The starting design is a 79-residue minibinder that lies with its second and third helices against a HicB-like antitoxin domain protein from Bacillota.

Target sequence: MRKLTYLAVFEPTETGYSVYFPDLPGCVSYGEDYEEAQKQAAEALGLHVYGMEKDGDEIPIPSKVPQVDPKTASGYLVSPVTVFPDLVRNELDNRAVKTNLTIPAWLKELAEAQGVNYSKVFQAALMDYLGISQTPRQKP

Starting binder: SLKERIYRAIIELIDYVLENHDDPVVKRYAKRVKNMIKGNLPEAQLKRVGRDIIQYLERKYPDDPEIQELIEELEELLQ

The two are predicted to dock like this:
């Protein structure tokens, strides 16, 4: 599975953090605190790479040393952000693949008694094990 | 002021894209930029956003003459 990691620059502002990727002009995001800014940066990166690949554009090679804009606000942070382009494409294209699983009978009986959705539990557990942030479609 | 002129040039470019192009990736990008610059960014950060959007839109829409014209106007302000 393809994995790409790009360095992101997190600039403090009065209201939060502005984020840009030196290797990916136009890939920008914002968050009111570091946690939100990092989450938004990961989403922005995934969407940016997806769009480039969909259009057949050349994906820049990640730099090993951050090329920080000299006018970046003092107190900035540099953090790697990872994307799995094939996973993003599958999510955006809404592809699902059947997987067969075998579990002990006693566990199946307990799960059925509670009305467990095996697909949701499995996907969440697998994403957690792999260290992948989940981007669920939620209705408020 | 120069910052206000850059801001308006970016907004004009973004609004044109949102009104005239339907690519959902590009529209989400444009909305993210518009929301970010509403935060009264320092001039240096606003200039970086301007340079980045120019590179992005030149790649996405090299054949849209209105985008090219709006980009040229923004480029003059960023010098």
């Amino acid at each position: 599975m393809r994995k790409l990691t790009y360095l992101a620059v997190f600039e403090p502002t009065e209201t939060g953090y502005s984020v840009y990727f030196p290797d990916l002009p136009g890939c920008v995001s914002y968050g009111e605190d570091y946690e939100e800014a990092q989450k938004q940066a990961a989403e922005a990166l995934g969407l940016h790479v997806y769009g480039m690949e969909k259009d057949g554009d050349e994906i820049p090679i990640p730099s090993k040393v951050p090329q920080v804009d000299p006018k970046t606000a003092s107190g900035y942070l540099v953090s790697p952000v990872t994307v799995f382009p094939d996973l993003v494409r599958n999510e955006l294209d809404n592809r699902a693949v059947k997987t067969n699983l075998t579990i002990p009978a006693w566990l199946k009986e307990l799960a059925e008694a509670q009305g467990v959705n095996y697909s949701k539990v499995f996907q969440a557990a697998l994403m957690d094990y792999l260290g992948i942030s989940q981007t669920p479609r939620q209705k408020p | 002021s120069l910052k206000e002129r850059i801001y308006r040039a970016i907004i004009e470019l973004i609004d044109y894209v949102l009104e005239n192009h339907d690519d959902p990736v590009v529209k989400r990008y444009a909305k993210r930029v518009k929301n970010m610059i509403k935060g009264n960014l320092p001039e240096a950060q606003l200039k970086r956003v301007g340079r980045d959007i120019i590179q992005y839109l030149e790649r996405k829409y090299p054949d849209d003459p209105e985008i090219q014209e709006l980009i040229e106007e923004l480029e003059e302000l960023l010098q």

From helix 2, binder V25 and R28 rest on target L47, R32 hydrogen-bonds to target Q40, and M36 covers the target strand V28, S29 and Y30. Helix 3 meets acidic groups: binder R48 pairs with target E11 and D69, R51 with D69, R59 with D57, and K60 with D55. All structures here, and every gain, loss or tie, are computed rather than measured. Each variant is compared with the parent, the best design up to that point.

## Variant 1: position 23

Is predicted binding worse or better with D23->Y? Neither; it is about the same. The aspartate, in a binder loop, has no steady contact, and the tyrosine only grazes target Y50 and K54, probably too lightly to matter. The parent stays.

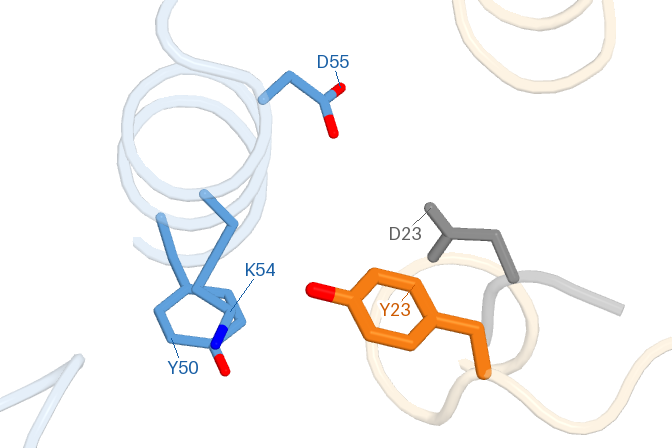
D23->Y near target Y50, K54 and D55, with the old side chain gray, the new one orange and target residues blue. Each close-up shows one of several predicted models, with close polar atoms joined by dashes; the text follows the consensus of the predictions, so the two can differ.

## Variant 2: position 45

Should we worry that Q45->F might wreck binding? No, the prediction hardly moves. In helix 3, glutamine hydrogen-bonds to target E11, whereas phenylalanine lies against target S18, S29 and Y30. The binder shifts, bringing its P42 onto target Y30 and its M36 off target V28. Gains and losses seem to cancel, and the parent is kept.

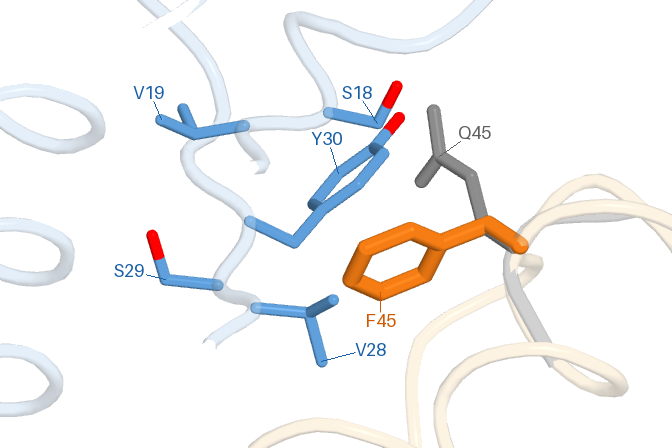
Q45->F by target S18, S29 and Y30, with the old binder laid onto the new pose.

## Variant 3: positions 28, 32, 48 and 52

If we introduce R28->M, R32->E, R48->K and D52->V together, should we expect improvement? No, expect a decline. In the parent, helix 2 sets R28 on target L47 and R32 on Q40 and A44, while helix 3 sets R48 by target E11 and D69 and D52 on G26. The variant cannot be placed reliably and is dropped. Removing positive charge near an acidic surface may hurt, but no single substitution can be blamed.

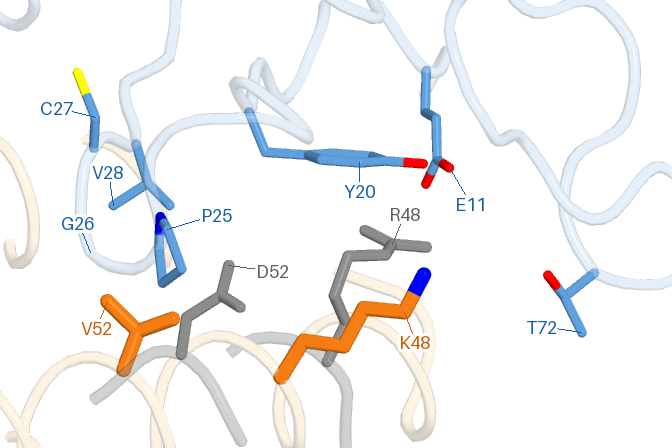
R48->K and D52->V near target E11, Y20, P25 and G26.

## Variant 4: position 39

In which direction does G39->H push predicted binding? Sharply upward. This loop glycine makes no lasting contact, but histidine settles against target Y30, and binder Q45 gains a hydrogen bond to target S18. A side chain covering the tyrosine ring plausibly extends the interface. This variant becomes the parent.

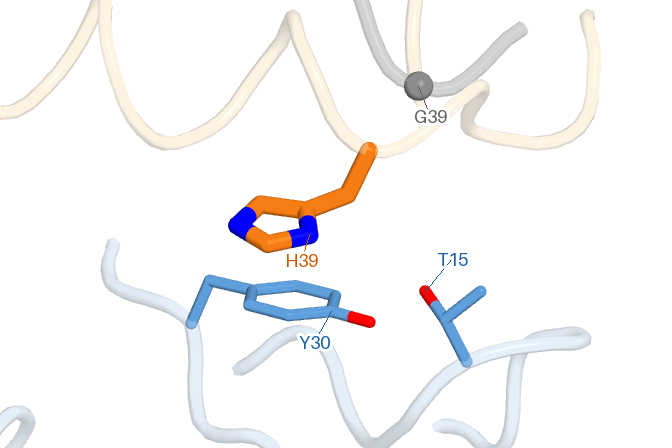
G39->H beside target T15 and Y30.

## Variant 5: position 48

Does R48->E make modelled binding better or worse? Much worse. The helix 3 arginine forms salt bridges with target E11 and D69 and leans on Y20. With glutamate, no dependable binding position emerges. The likely cause is the loss of those pairings, perhaps compounded by repulsion. R48 stays.

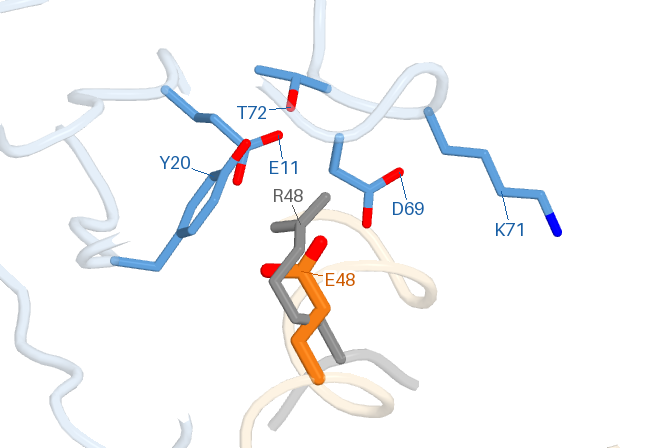
R48->E near target E11, Y20 and D69, with the variant laid onto the parent's pose.

## Variant 6: position 41

Is there reason to fear L41->I? Yes, binding is predicted to fall steeply. The loop leucine rests on target Y30, and the isoleucine variant has no well-defined pose. Both are hydrophobic, so shape is the suspect: isoleucine branches nearer the backbone and may not suit this loop. The leucine is retained.

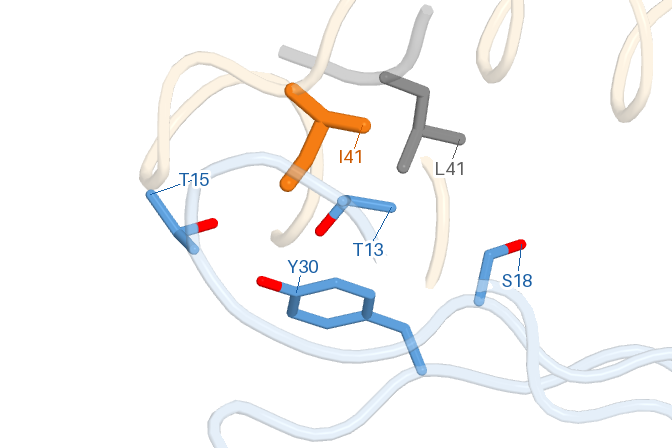
L41->I near target T13, S18 and Y30.

## Variant 7: position 48

Should we expect R48->S to improve the binder? No, expect a large decline. Serine cannot span the gap to target E11, D69 and Y20 as arginine does, and the binder's placement becomes uncertain. Since a neutral residue also fares badly, repulsion alone is an unlikely explanation for R48->E; the long, positive side chain itself seems needed. The parent stands.

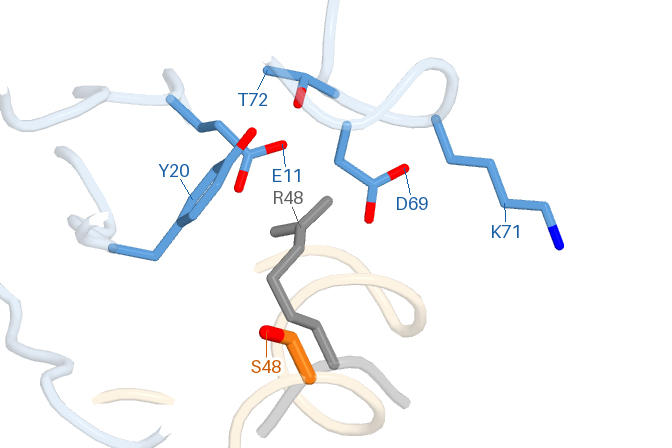
R48->S near target E11, Y20 and D69, overlaid on the parent's pose.

## Variant 8: position 51

Which way does R51->N move predicted binding? Far downward. In this parent, the helix 3 arginine only brushes target D69, yet the asparagine variant lacks a trustworthy pose. So light a contact does not explain the loss, though positive charge near the acidic patch may help. R51 is kept.

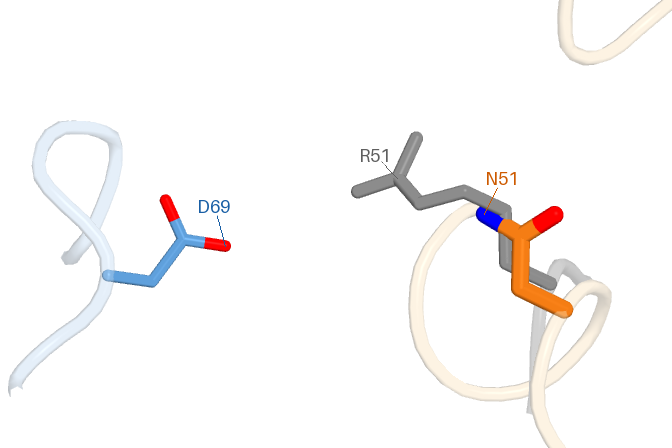
R51->N near target D69, with the variant superposed on the parent's pose.

## Variant 9: positions 28, 29, 39 and 45

Is binding predicted to be worse or better with R28->Q, Y29->E, H39->Y and Q45->D? Neither. Binder Q28 still lies on target L47, and Y39 on target Y30. Where Y29 skims target G26 and L47, E29 packs against L47 and hydrogen-bonds to H48; binder V25 also reaches target G51. However, D45 gives up the hydrogen bond to target S18 and puts negative charge near E11. These effects may offset one another. None of the substitutions is carried forward.

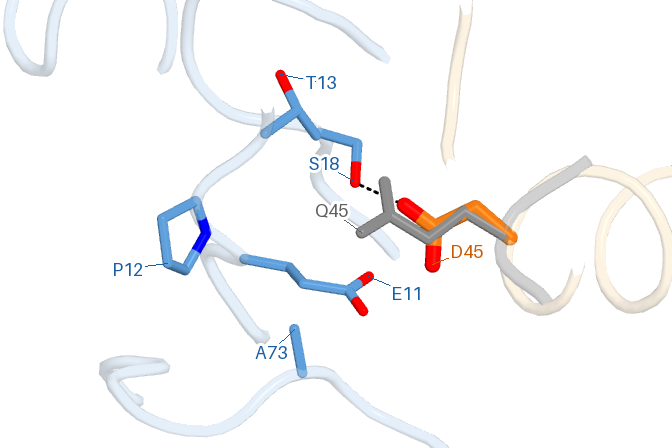
Q45->D near target E11, T13 and S18.

## Variant 10: position 44

Might A44->W ruin binding? Yes, a severe drop is predicted. The alanine in helix 3 just reaches target K71, and with tryptophan the complex cannot be modelled with confidence. There may be too little room for so large a ring. The alanine remains.

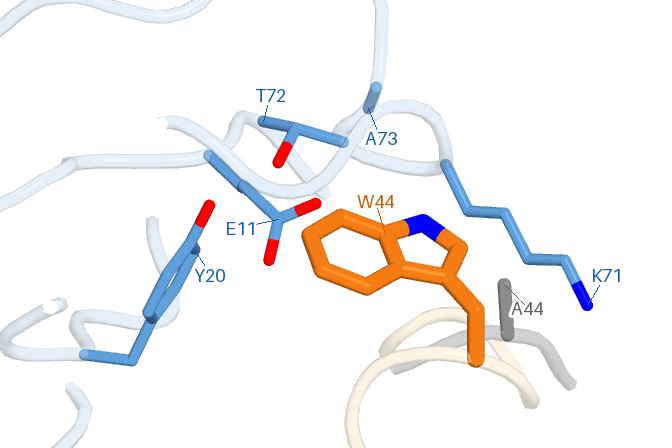
A44->W near target E11, Y20 and K71, with the variant laid onto the parent's pose.

## Variant 11: position 45

If we introduce Q45->S, should the binder improve? No, expect it to be much worse. Glutamine lies against target E11 and hydrogen-bonds to S18, whereas serine scarcely meets S18. Lost reach may contribute, as phenylalanine is tolerated here. But short aspartate is also tolerated alongside other substitutions, so the size of the drop is not fully explained. Q45 stays.

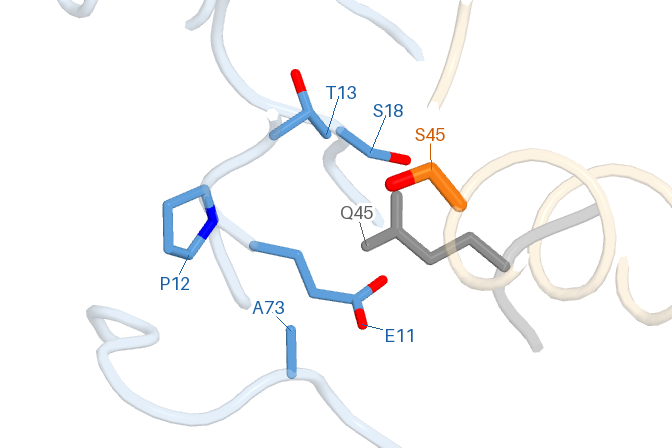
Q45->S beside target E11 and S18.

## Variant 12: position 52

In which direction does D52->F push modelled binding? Upward. The helix 3 aspartate touches target P25 and hydrogen-bonds to the backbone of G26. Phenylalanine gives up that bond but spreads over target Y20, P25, G26 and V28, while binder Y29 now bonds to the G26 backbone. This largely nonpolar patch appears to suit a ring better than a charge. The variant is the new parent.

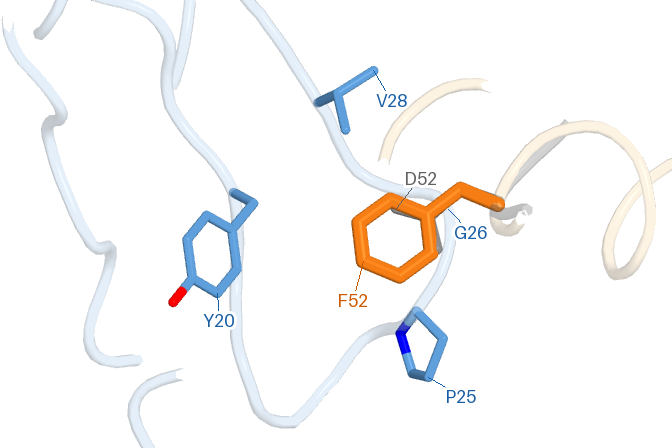
D52->F against target Y20, P25, G26 and V28.

## Variant 13: positions 24, 28, 29 and 36

Is predicted binding worse or better with P24->R, R28->L, Y29->R and M36->V? Better. All lie in helix 2. P24 hardly meets target R95, whereas R24 hydrogen-bonds to the backbone of target L92. L28 has a lighter hold on target L47 than R28 does. R29 trades the bond to target G26 for one to H48 and lies along L47 and G51. V36 keeps target V28 and S29 but releases S18 and Y30.

The binder shifts, bringing its R32 onto target E43 and L47 and its P42 onto target E11. Binder D23 loses a salt bridge to target K54, V25 leaves target L47, and Q45 leaves target E11. The credit cannot be divided, and the whole set enters the parent.

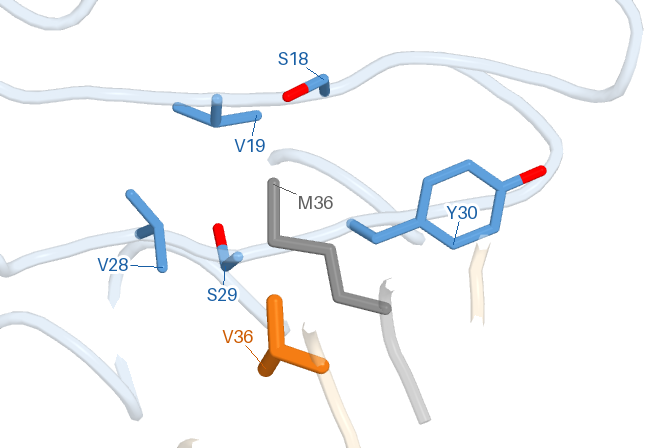
M36->V over target S18, V28, S29 and Y30.

## Variant 14: position 59

Should R59->K worry us? No, it seems to leave predicted binding alone. Arginine, in helix 3, pairs with target D55 and D57, and lysine with D57 only. Keeping a positive charge appears sufficient. The parent is unchanged.

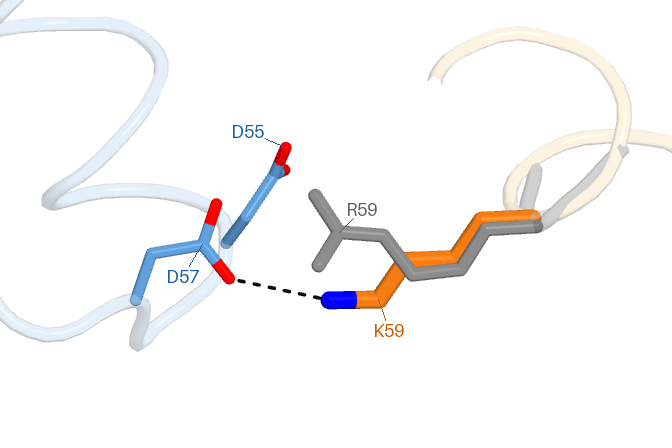
R59->K near target D55 and D57.

## Variant 15: position 39

Should we expect an improvement from H39->N? No, expect no meaningful change. Asparagine rests on target Y30 as histidine does, which suggests that covering the tyrosine matters more than having a ring to do it. H39 is retained.

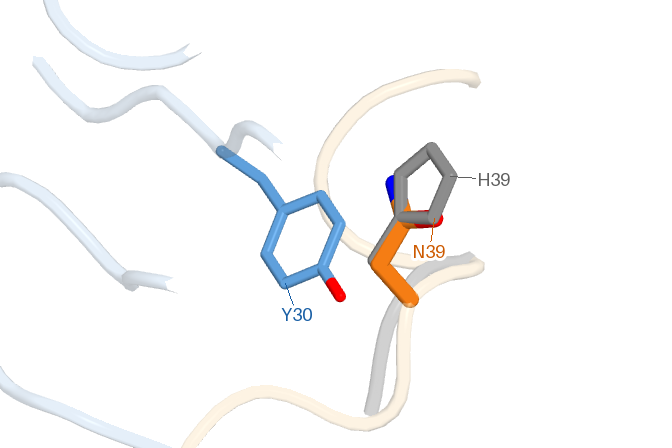
H39->N against target Y30.

## Variant 16: position 28

Which way does L28->F push predicted binding? Downward. Leucine only grazes target L47, while phenylalanine presses against L47 and R95. The added contact does not account for a decline, although a rigid ring may fit awkwardly on this part of helix 2. L28 stays.

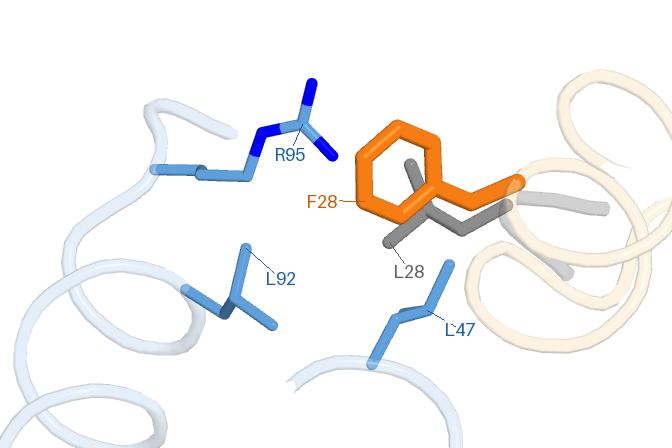
L28->F among target L47, L92 and R95.

## Variant 17: position 42

Is modelled binding worse or better with P42->D? Worse. The loop proline nestles against target E11, T13 and S18, and aspartate holds none of them. Binder R29, Q45 and V49 also lose touch with target G51, Y20 and V28, respectively. A looser loop and an acid near target E11 could both contribute. The proline is kept.

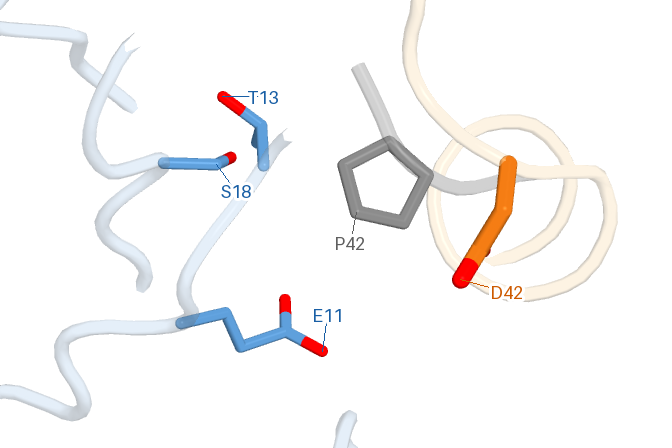
P42->D near target E11, T13 and S18.

## Variant 18: position 33

Should we worry that V33->Y might spoil binding? No, it is predicted to enhance it. Valine, in helix 2, has no stable contact with the target. Tyrosine packs against target G26 and hydrogen-bonds to its backbone, which glycine leaves accessible. This apparently outweighs binder F52 moving off target P25, and the substitution is adopted.

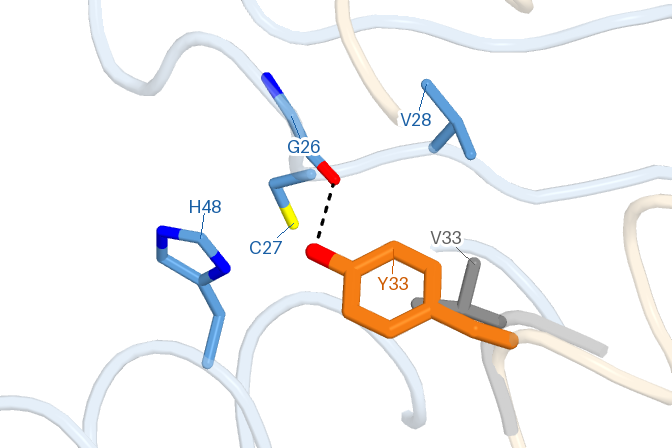
V33->Y near target G26, C27, V28 and H48.

The best design overall is variant 18, predicted to bind far better than the start, with a confidently modelled interface. It carries P24->R, R28->L, Y29->R, V33->Y, M36->V, G39->H and D52->F.

Final binder: SLKERIYRAIIELIDYVLENHDDRVVKLRAKRYKNVIKHNLPEAQLKRVGRFIIQYLERKYPDDPEIQELIEELEELLQ

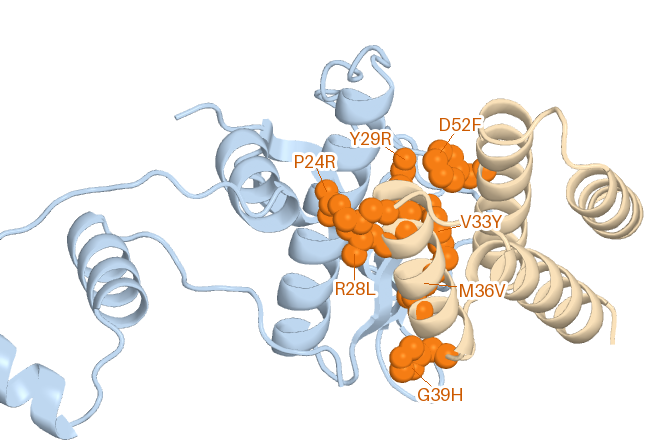
The final complex, with the target pale blue, the binder pale orange and side chains that differ from the start as orange spheres.

## What this target wants

The predictions favor close packing over the target's strand and neighboring loop, flanked by positive charge. Target Y30 is best covered by binder L41 and a side chain such as histidine or asparagine at 39, with P42 against target E11, T13 and S18. Target G26 suits aromatic residues: phenylalanine at binder position 52 and a hydrogen-bonding tyrosine at 33. Binder V36 and V49 cover target V28.

Among the charges, the evidence is strongest for binder R48, paired with target D69, and for R51. Either arginine or lysine serves at 59, near target D55 and D57. In the final model, binder R24 also pairs with target D93, R32 with E43 and K60 with D55, while binder R29 lies along target L47, though none of these is tested alone.

The predictions argue against serine or glutamate at binder position 48, asparagine at 51, serine at 45, aspartate at 42 and isoleucine at 41, and against bulky rings such as tryptophan at 44 or phenylalanine at 28.